# Reading an antibody interface on an archease-domain protein

The target is an archease domain-containing protein from Deferribacter, and the sequence may be one domain of it.

Target sequence: MEKKFEIVDTTADVGLKVYGKDREEFIKNLLESFYYLCFDKKIENIEDIADKKGYLIEDFDVFVYELLKDLIFYLYAKRVIFRLVELVNSKAVFSLFKSNEDIEIEIKAITKHNFYVLEKDNLIEGNFIFDV

The binder is an antibody Fv, a heavy variable domain (VH) paired with a light one (VL).

Starting VH and VL: VH: EVKLVESGGDLVKPGGSLKLSCAASGFPIFTRDMSWVRQTPDKRLEWVATIKLGSGRIYYPDSVKGRFTISRDNAKNTLYLQMSSLKSEDTAMYYCARISTVRGGAIKYWGQGTTVTVSS VL: DIELTQSPSSLTVTAGEKVTMSCKSSQSLFDSSKGKDRLTWYQQKPGQPPKLLIYWASTRHSGVPDRFTGSGSGRDFTLTISSVQAEDLAVYYCQNYHNNRVTFGAGTKLELK

Predicted structure:
Amino acid sequence: MEKKFEIVDTTADVGLKVYGKDREEFIKNLLESFYYLCFDKKIENIEDIADKKGYLIEDFDVFVYELLKDLIFYLYAKRVIFRLVELVNSKAVFSLFKSNEDIEIEIKAITKHNFYVLEKDNLIEGNFIFDV
Amino acid sequence: EVKLVESGGDLVKPGGSLKLSCAASGFPIFTRDMSWVRQTPDKRLEWVATIKLGSGRIYYPDSVKGRFTISRDNAKNTLYLQMSSLKSEDTAMYYCARISTVRGGAIKYWGQGTTVTVSS
Amino acid sequence: DIELTQSPSSLTVTAGEKVTMSCKSSQSLFDSSKGKDRLTWYQQKPGQPPKLLIYWASTRHSGVPDRFTGSGSGRDFTLTISSVQAEDLAVYYCQNYHNNRVTFGAGTKLELK
Repeated sequence: MEKKFEIVDTTADVGLKVYGKDREEFIKNLLESFYYLCFDKKIENIEDIADKKGYLIEDFDVFVYELLKDLIFYLYAKRVIFRLVELVNSKAVFSLFKSNEDIEIEIKAITKHNFYVLEKDNLIEGNFIFDV
Repeated sequence: EVKLVESGGDLVKPGGSLKLSCAASGFPIFTRDMSWVRQTPDKRLEWVATIKLGSGRIYYPDSVKGRFTISRDNAKNTLYLQMSSLKSEDTAMYYCARISTVRGGAIKYWGQGTTVTVSS
Repeated sequence: DIELTQSPSSLTVTAGEKVTMSCKSSQSLFDSSKGKDRLTWYQQKPGQPPKLLIYWASTRHSGVPDRFTGSGSGRDFTLTISSVQAEDLAVYYCQNYHNNRVTFGAGTKLELK
């Protein structure tokens, strides 16, 4: 049984707890959960803008934090969403798509409050709290 | 596939109590501002209560403050309205509503409603 | 507290006619942080819950026919139906959201001959 994510109730804002058996699955579940929170649905049939964004991964938790910052910026400033293309060694590459779907919540920032990404025993768990 | 389904409407006597439920599907209920809005027999719409996303700050109009309590059960994905000290003017169709702050406070999703009748 | 006054209370018109209805607020509905007015219009057909038509005073909700136009600013707002159709038989409500409080107008009932 593998839980992809859960949206968590926090005292101040809204959060996500995300799971994966490895980094690739974790990143895919992170994207799915973030966009589910924003759109109330899984985003499909979107316009490919033939653009990509790459990351060199040194510390995985630092990468995840920077990725979340970019997800928020690209969605709200540009209406652009990410899909993972590949994760090979220490490089993650995402394709970028334009979305015209209705956004259902305004997410202002990823916070550092209780932020973590824990990797152990073939389980990755991340905890993320957003300012809304 | 967002859906809101109310239940618990009934005939009650003045001074009585009643608890309404709204089962939400398609989204986690605590991620959105949720409200109760009623429609009286003369077709007027009246806001009754709001619970905010996250920490769940709560707002009421003066007409129901102290008599009505909005709450939610995040595990059951259900919104509630506990009504007490009911009066004849509380007779209405009660709608569960999801407030869209990105749309200036518009209500994008309404349930079908549940009827409360306060009569001796 | 904000009050919304809708006029007229009812209208009877022939299909194809242009219809205009008013919503007036006791205070400005302008939200300076968003640069828009917090005024919403709903359509409610008999036996149905209200349905979102217009938000931010003039933005049509997806799926709403372009014969529906919201306009106005500040305290004075108008819903216009450019060519009324049989399916537009409904009561139309305006609504405001201010300081976490929700206010509705009394509605304008549209009937067809």

Every structure and every effect on binding described here comes from a structure prediction model and its scoring of the interface; nothing was measured.

## The site

Residues marked VH or VL belong to the binder and are numbered sequentially along each chain; all others are called target residues. The site is strongly acidic. Target D40 lies in a loop just past the helix carrying Y36 and L37, and a second loop offers D102, I103, E104, I105 and E106. Between these charges lie greasier strand residues, I7 and V8, with D9 beside them.

VH does most of the work in the starting model. In CDR-H1, F30 lies against target I7, V8 and D9, while R32 reaches L37 and D40. In CDR-H3, R98, R103 and K108 form salt bridges with the acidic residues. VL contributes K34, paired with target E106.

We follow the mutations in order, each tried on the best design so far, the incumbent. At each one, it is worth guessing the result from the chemistry before reading on.

## VH R32, between the helix and the acidic loop

Trial 1 pairs two mutations. If we introduce VH R32N and VH S100N into the starting design, what we expect to see from the model is far looser binding. R32 had hydrogen-bonded through its side chain to the backbone of target L37, formed a salt bridge with D40, and rested against E104 and I105. S100, in CDR-H3, had no steady contact. The model settles on no reliable pose for the variant, so its new contacts can't be read. Losing arginine's positive charge beside D40 is a plausible reason, but the pair alone can't assign blame. The incumbent stays as it was.

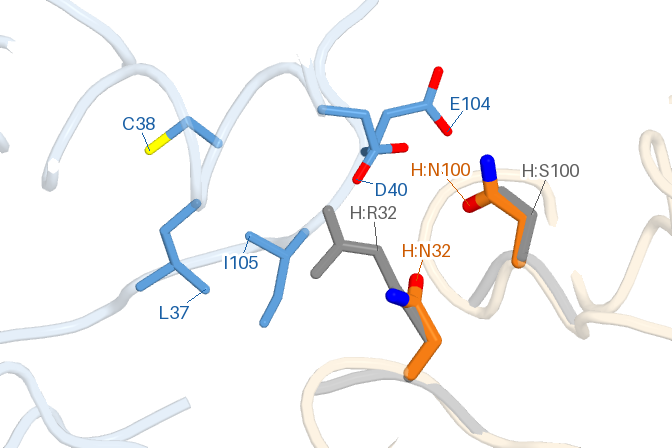
VH R32N and S100N, with the variant laid onto the earlier design's pose: old side chains gray, new ones orange, and target L37, C38, D40, E104 and I105 blue. These views use one predicted model apiece and draw its polar contacts as dashes; the text counts only contacts that most of the models share.

Trial 2 tests one half of that pair. Carrying VH R32N alone, the binder forms an interaction with the target that is predicted to be much weaker than the incumbent's. The same arginine contacts are at stake, and again no trustworthy pose emerges. This mutation is therefore damaging by itself in the model. Asparagine is polar but shorter and uncharged, so it probably can't replace arginine's pairing with D40. The starting design remains the incumbent.

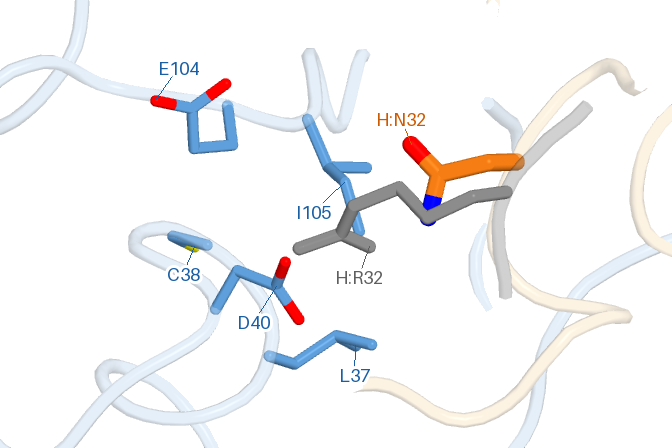
VH R32N beside target L37, C38, D40, E104 and I105.

## CDR-H2 and CDR-H3, beside D13 and the acidic loop

Trial 3 combines a CDR-H2 mutation with one in CDR-H3. VH G54A and VH S100N leave the binder's predicted hold on the target tighter than the incumbent's. G54 only grazed target D9, T10 and D13; A54 now rests against D13. S100 made no steady contact, whereas the N100 side chain hydrogen-bonds to the backbone of target I103 and to E104. Meanwhile, R103 and K108 lose their salt bridges with E104. The likely gain is asparagine's polar amide finding partners in the loop, though alanine may contribute too. Both mutations are carried forward.

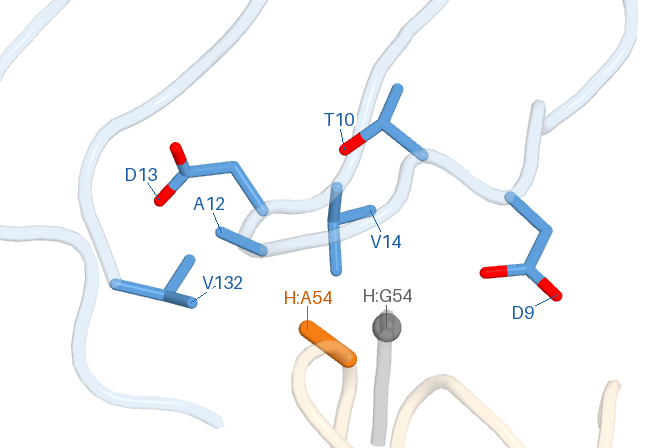
VH G54A beside target D9, T10, A12, D13, V14 and V132.

Trial 4 changes one CDR-H3 residue. If we introduce VH R103L, what the model predicts is far tighter binding. R103 had packed against target D102 and formed a salt bridge with it; L103 keeps only the packing. Around it, VH K108 regains a salt bridge with E104 and packs on D102, while VL H61 gains a hydrogen bond to D102. One inference is that two positive side chains had been competing for the same acids, and leucine leaves them to K108. R103L joins the incumbent.

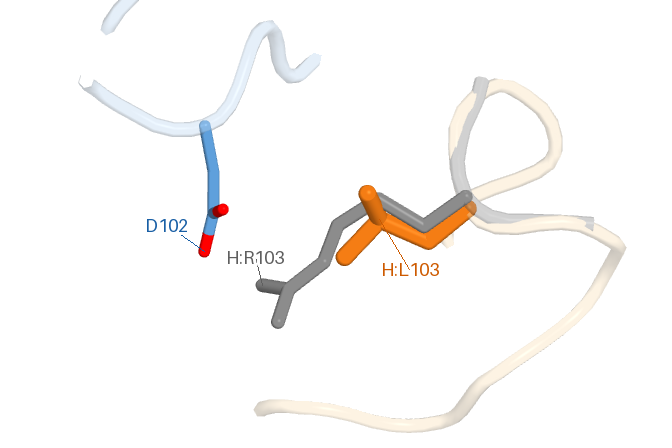
VH R103L beside target D102.

## CDR-H1 and the VL edge

Trial 5 alters both chains. Carrying VH F27K and VL H61R, the binder forms an interaction with the target that is modelled as far weaker than the incumbent's. F27 merely skimmed target Y36 and D40, while H61, in CDR-L2, hydrogen-bonded to D102. Neither replacement has a pose we can rely on. Both add positive charge near acids, so simple charge attraction doesn't explain the result, and the two effects can't be separated. The incumbent is unchanged.

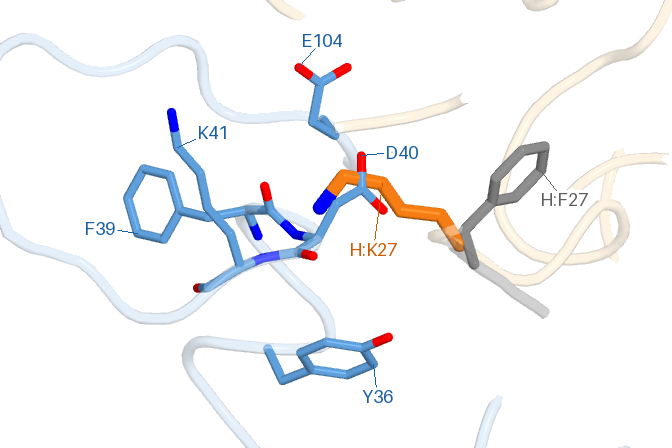
VH F27K, with the variant laid onto the earlier design's pose, beside target Y36, F39, D40, K41 and E104.

Trial 6 also touches both chains. VH R32S and VL H61T leave the hold on the target, by the model's prediction, far looser than the incumbent's. R32 still held the L37 backbone, D40 and E104 beforehand, and H61 held D102; the variant's own contacts remain unresolved. Serine is small and uncharged, so the loss of the arginine's charge again offers a reasonable explanation, with H61T's share unknown. Neither mutation is kept.

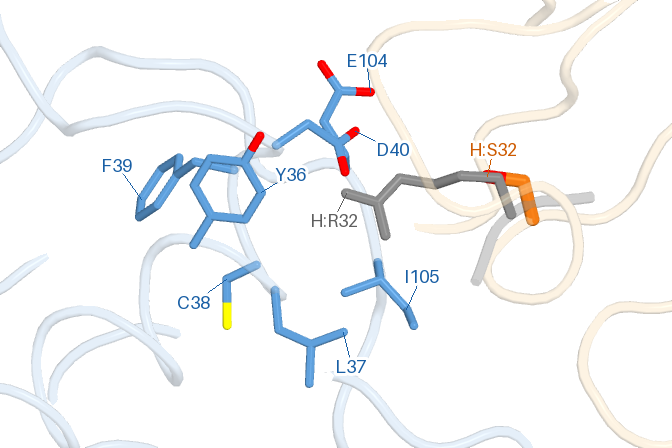
VH R32S beside target Y36, L37, C38, F39, D40, E104 and I105.

## CDR-H1 and CDR-H2 against the strands

Trial 7 turns to two hydrophobic residues. If we introduce VH F30H and VH L53M, what we should see, according to the model, is looser binding. F30 covered target I7, V8 and D9. H30 still packs on D9 and gains a side-chain hydrogen bond to the backbone of V8, but loses its packing on I7 and V8. In CDR-H2, M53 keeps the contacts L53 had with I105 and V132. The contacts thus point towards histidine's greater polarity against a greasy patch, though the pair was never split. The incumbent stands.

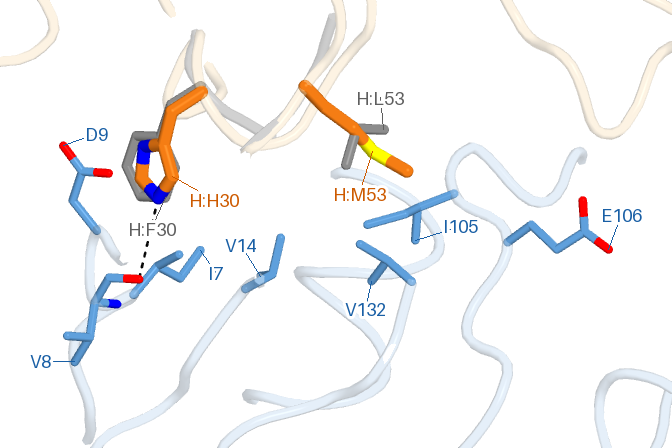
VH F30H and L53M beside target I7, V8, D9, V14, I105, E106 and V132.

## CDR-H1 with CDR-H3 and CDR-L1

Trial 8 puts larger rings at two positions. Carrying VH R32W and VH N100H, the binder forms an interaction with the target that is expected to be much weaker than the incumbent's. R32 supplied its salt bridge to D40 and its hydrogen bond to the L37 backbone; N100 supplied hydrogen bonds to E104 and the I103 backbone. No dependable pose shows what replaces them. Tryptophan has bulk but no positive charge for D40, a likely part of the problem. The incumbent keeps R32 and N100.

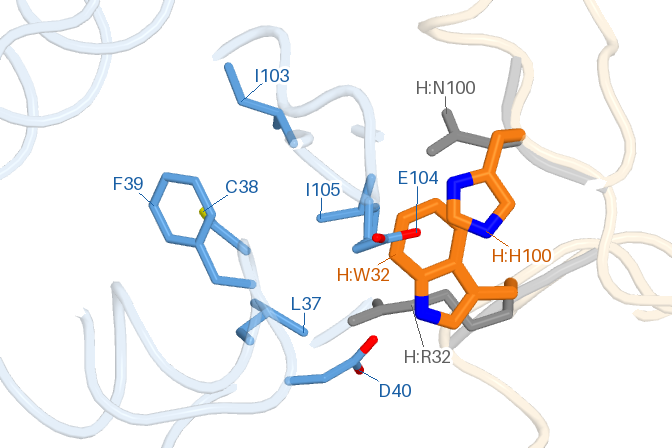
VH R32W and N100H, with the variant laid onto the earlier design's pose, beside target L37, C38, F39, D40, I103, E104 and I105.

Trial 9 joins CDR-H1 to CDR-L1. VH R32H and VL K34S leave the predicted hold on the target far looser than the incumbent's. The arginine contacts are those just described, and K34 had formed a salt bridge with target E106. The variant's pose is too uncertain to read. Serine can't carry lysine's charge, and histidine is shorter than arginine and usually neutral, so weakened charge pairing is the simplest inference for both. Their shares remain unknown, and the incumbent is retained.

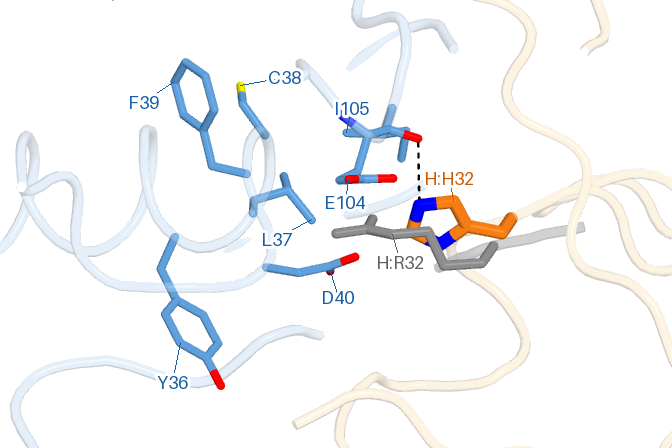
VH R32H beside target Y36, L37, C38, F39, D40, E104 and I105.

## VH positions 27, 57, 53 and 100

Trial 10 pairs changes in CDR-H1 and CDR-H2. If we introduce VH F27Y and VH R57E, what the model predicts is tighter binding. Y27 grazes target Y36 and D40 just as F27 did, and position 57 has no steady target contact before or after. The listed contacts therefore don't explain the gain, and we can't say which mutation supplies it. Both enter the incumbent.

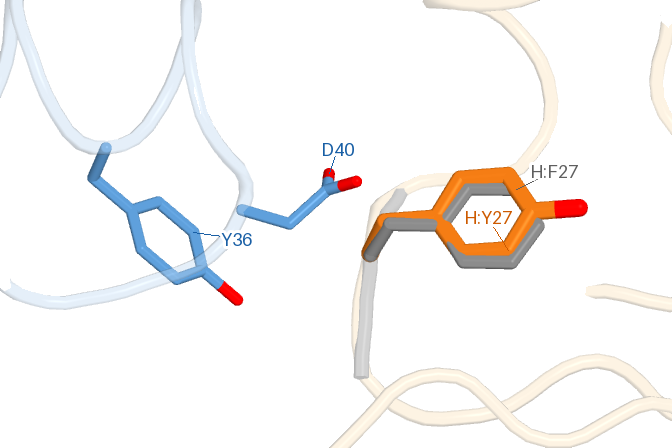
VH F27Y beside target Y36 and D40.

Trial 11 returns to CDR-H3 with a single mutation. Carrying VH N100Y, the binder forms an interaction with the target that is computed to be far weaker than the incumbent's. N100 had hydrogen-bonded through its side chain to target E104 and the I103 backbone; Y100 has no pose clear enough to interpret. Tyrosine is also polar but much larger, so crowding is a fair inference. N100 stays in the incumbent.

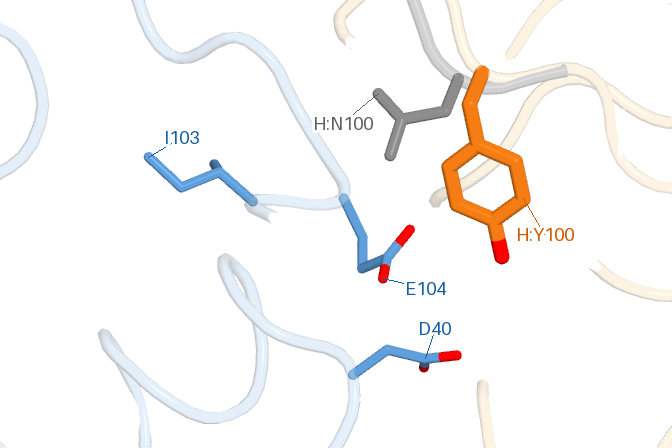
VH N100Y beside target D40, I103 and E104.

Trial 12 changes CDR-H1 and CDR-H2 together. VH Y27R and VH L53F leave the modelled hold on the target far looser than the incumbent's. Y27 had only light contact with target Y36 and D40, while L53 packed on I105 and V132. The new contacts can't be resolved. Phenylalanine's extra size may not suit the space L53 fills, but R27 could equally be responsible. Both mutations are dropped.

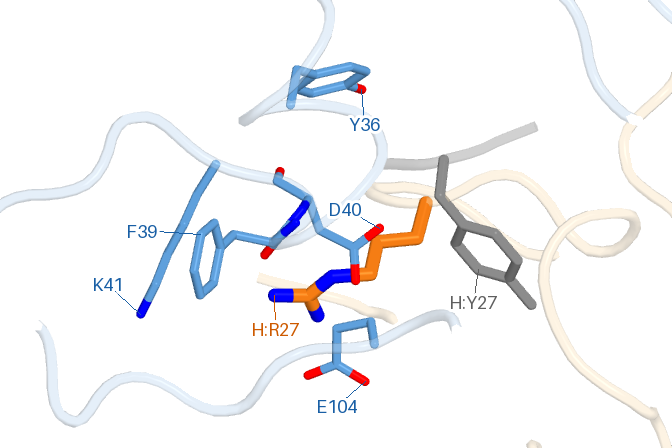
VH Y27R, with the variant laid onto the earlier design's pose, beside target Y36, F39, D40, K41 and E104.

## The strand patch and the loops around it

Trial 13 joins positions 30 and 100. If we introduce VH F30L and VH N100S, what we can expect from the model is far looser binding. L30 keeps target I7 and D9 but loses V8, and S100 makes no steady contact. Elsewhere, the VH G26 backbone hydrogen bond to Y36 disappears, as does K108's packing on D102, although P28 now packs on Y36. Serine's shorter side chain probably fails to reach N100's partners, while leucine offers less surface than phenylalanine. The incumbent is untouched.

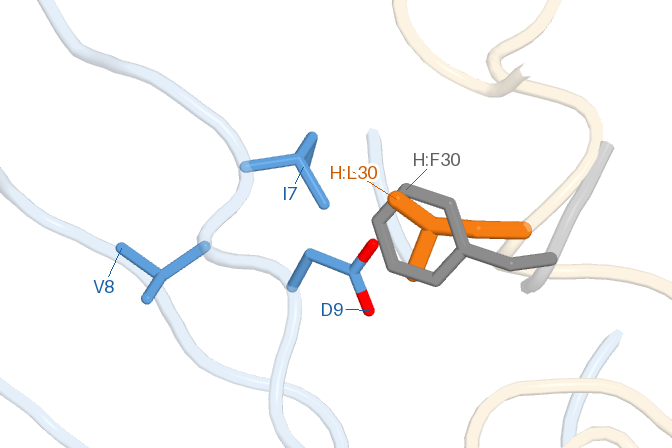
VH F30L beside target I7, V8 and D9.

Trial 14 reverses the two mutations of trial 3 within the improved design. Carrying VH A54G and VH N100S, the binder forms an interaction with the target that is predicted to be far weaker than the incumbent's. G54 grazes several residues where A54 packed on D13, S100 only brushes E104, and K108 again loses its packing on D102. Losing asparagine's hydrogen bonds is the clearest likely cause, but the contribution of A54 isn't isolated. Both residues stay in the incumbent.

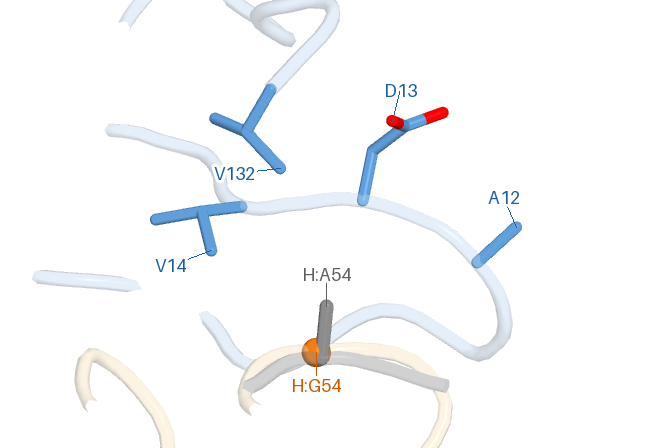
VH A54G beside target A12, D13, V14 and V132.

Trial 15 works within CDR-H1. VH Y27L and VH F30R leave the hold on the target, as the model scores it, far looser than the incumbent's. R30 gains a salt bridge with target D9 and a side-chain hydrogen bond to the I7 backbone, yet loses packing on V8 and D9. L27 no longer grazes Y36, and the hydrogen bonds from G26 to Y36 and from N74 to D9 vanish. New charge pairing apparently doesn't repay the lost aromatic cover, though the two mutations can't be separated. The incumbent is kept.

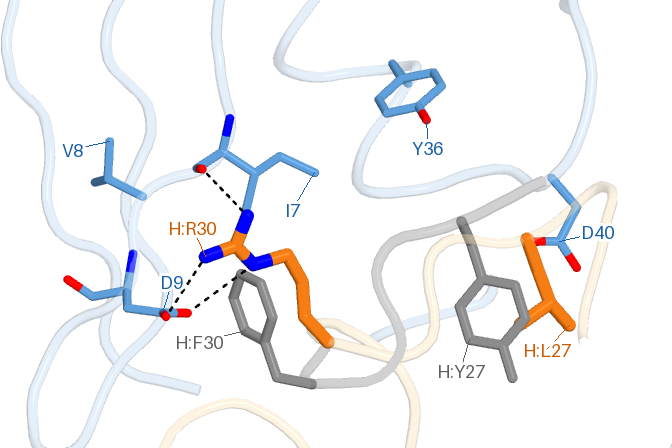
VH F30R and Y27L beside target I7, V8, D9, Y36 and D40.

## The whole complex

The best design overall is the incumbent left by trial 10. It carries VH F27Y, G54A, R57E, S100N and R103L, with VL unchanged, and is predicted to bind far more tightly than the starting design.

Final VH and VL: VH: EVKLVESGGDLVKPGGSLKLSCAASGYPIFTRDMSWVRQTPDKRLEWVATIKLASGEIYYPDSVKGRFTISRDNAKNTLYLQMSSLKSEDTAMYYCARINTVLGGAIKYWGQGTTVTVSS VL: DIELTQSPSSLTVTAGEKVTMSCKSSQSLFDSSKGKDRLTWYQQKPGQPPKLLIYWASTRHSGVPDRFTGSGSGRDFTLTISSVQAEDLAVYYCQNYHNNRVTFGAGTKLELK

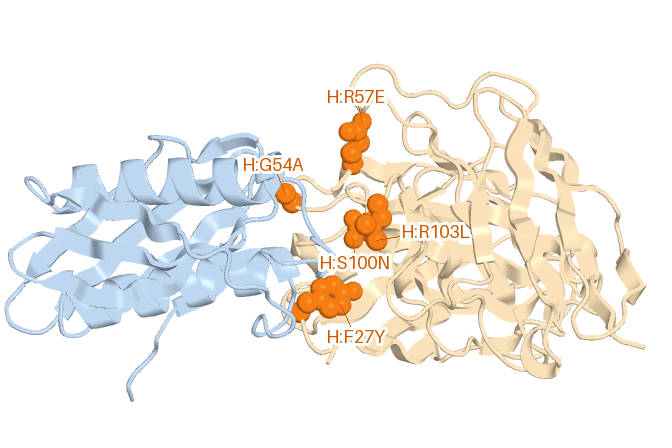
The whole final complex, target pale blue and binder pale orange, with the side chains that differ from the start as orange spheres.

## What this target wants from a binder

The predictions favor a long, positively charged side chain at VH 32, where arginine serves both D40 and the L37 backbone. Asparagine fails there alone, and serine, tryptophan and histidine fail in pairs. At VH 100 they favor asparagine, sized to reach E104 and the I103 backbone: tyrosine fails alone, and histidine and serine fail in company.

Phenylalanine is favored at VH 30, against I7 and V8. Histidine, leucine and arginine all came with weaker predictions, though each had a partner mutation. An aromatic residue also looks best at VH 27, with the same caution, since lysine, arginine and leucine were never tested there alone.

More positive charge isn't always better, even on so acidic a site. Leucine at VH 103 is strongly favored over arginine, with K108 left to pair with D102 and E104. Alanine at VH 54 and glutamate at VH 57 appear only in favorable pairs, so their own value is open. Keeping L53 in VH, and K34 and H61 in VL, is the cautious choice, because their replacements were tried only alongside other changes. Above all, the predictions advise against giving up R32's charge, crowding N100, or trading F30's greasy surface for polarity.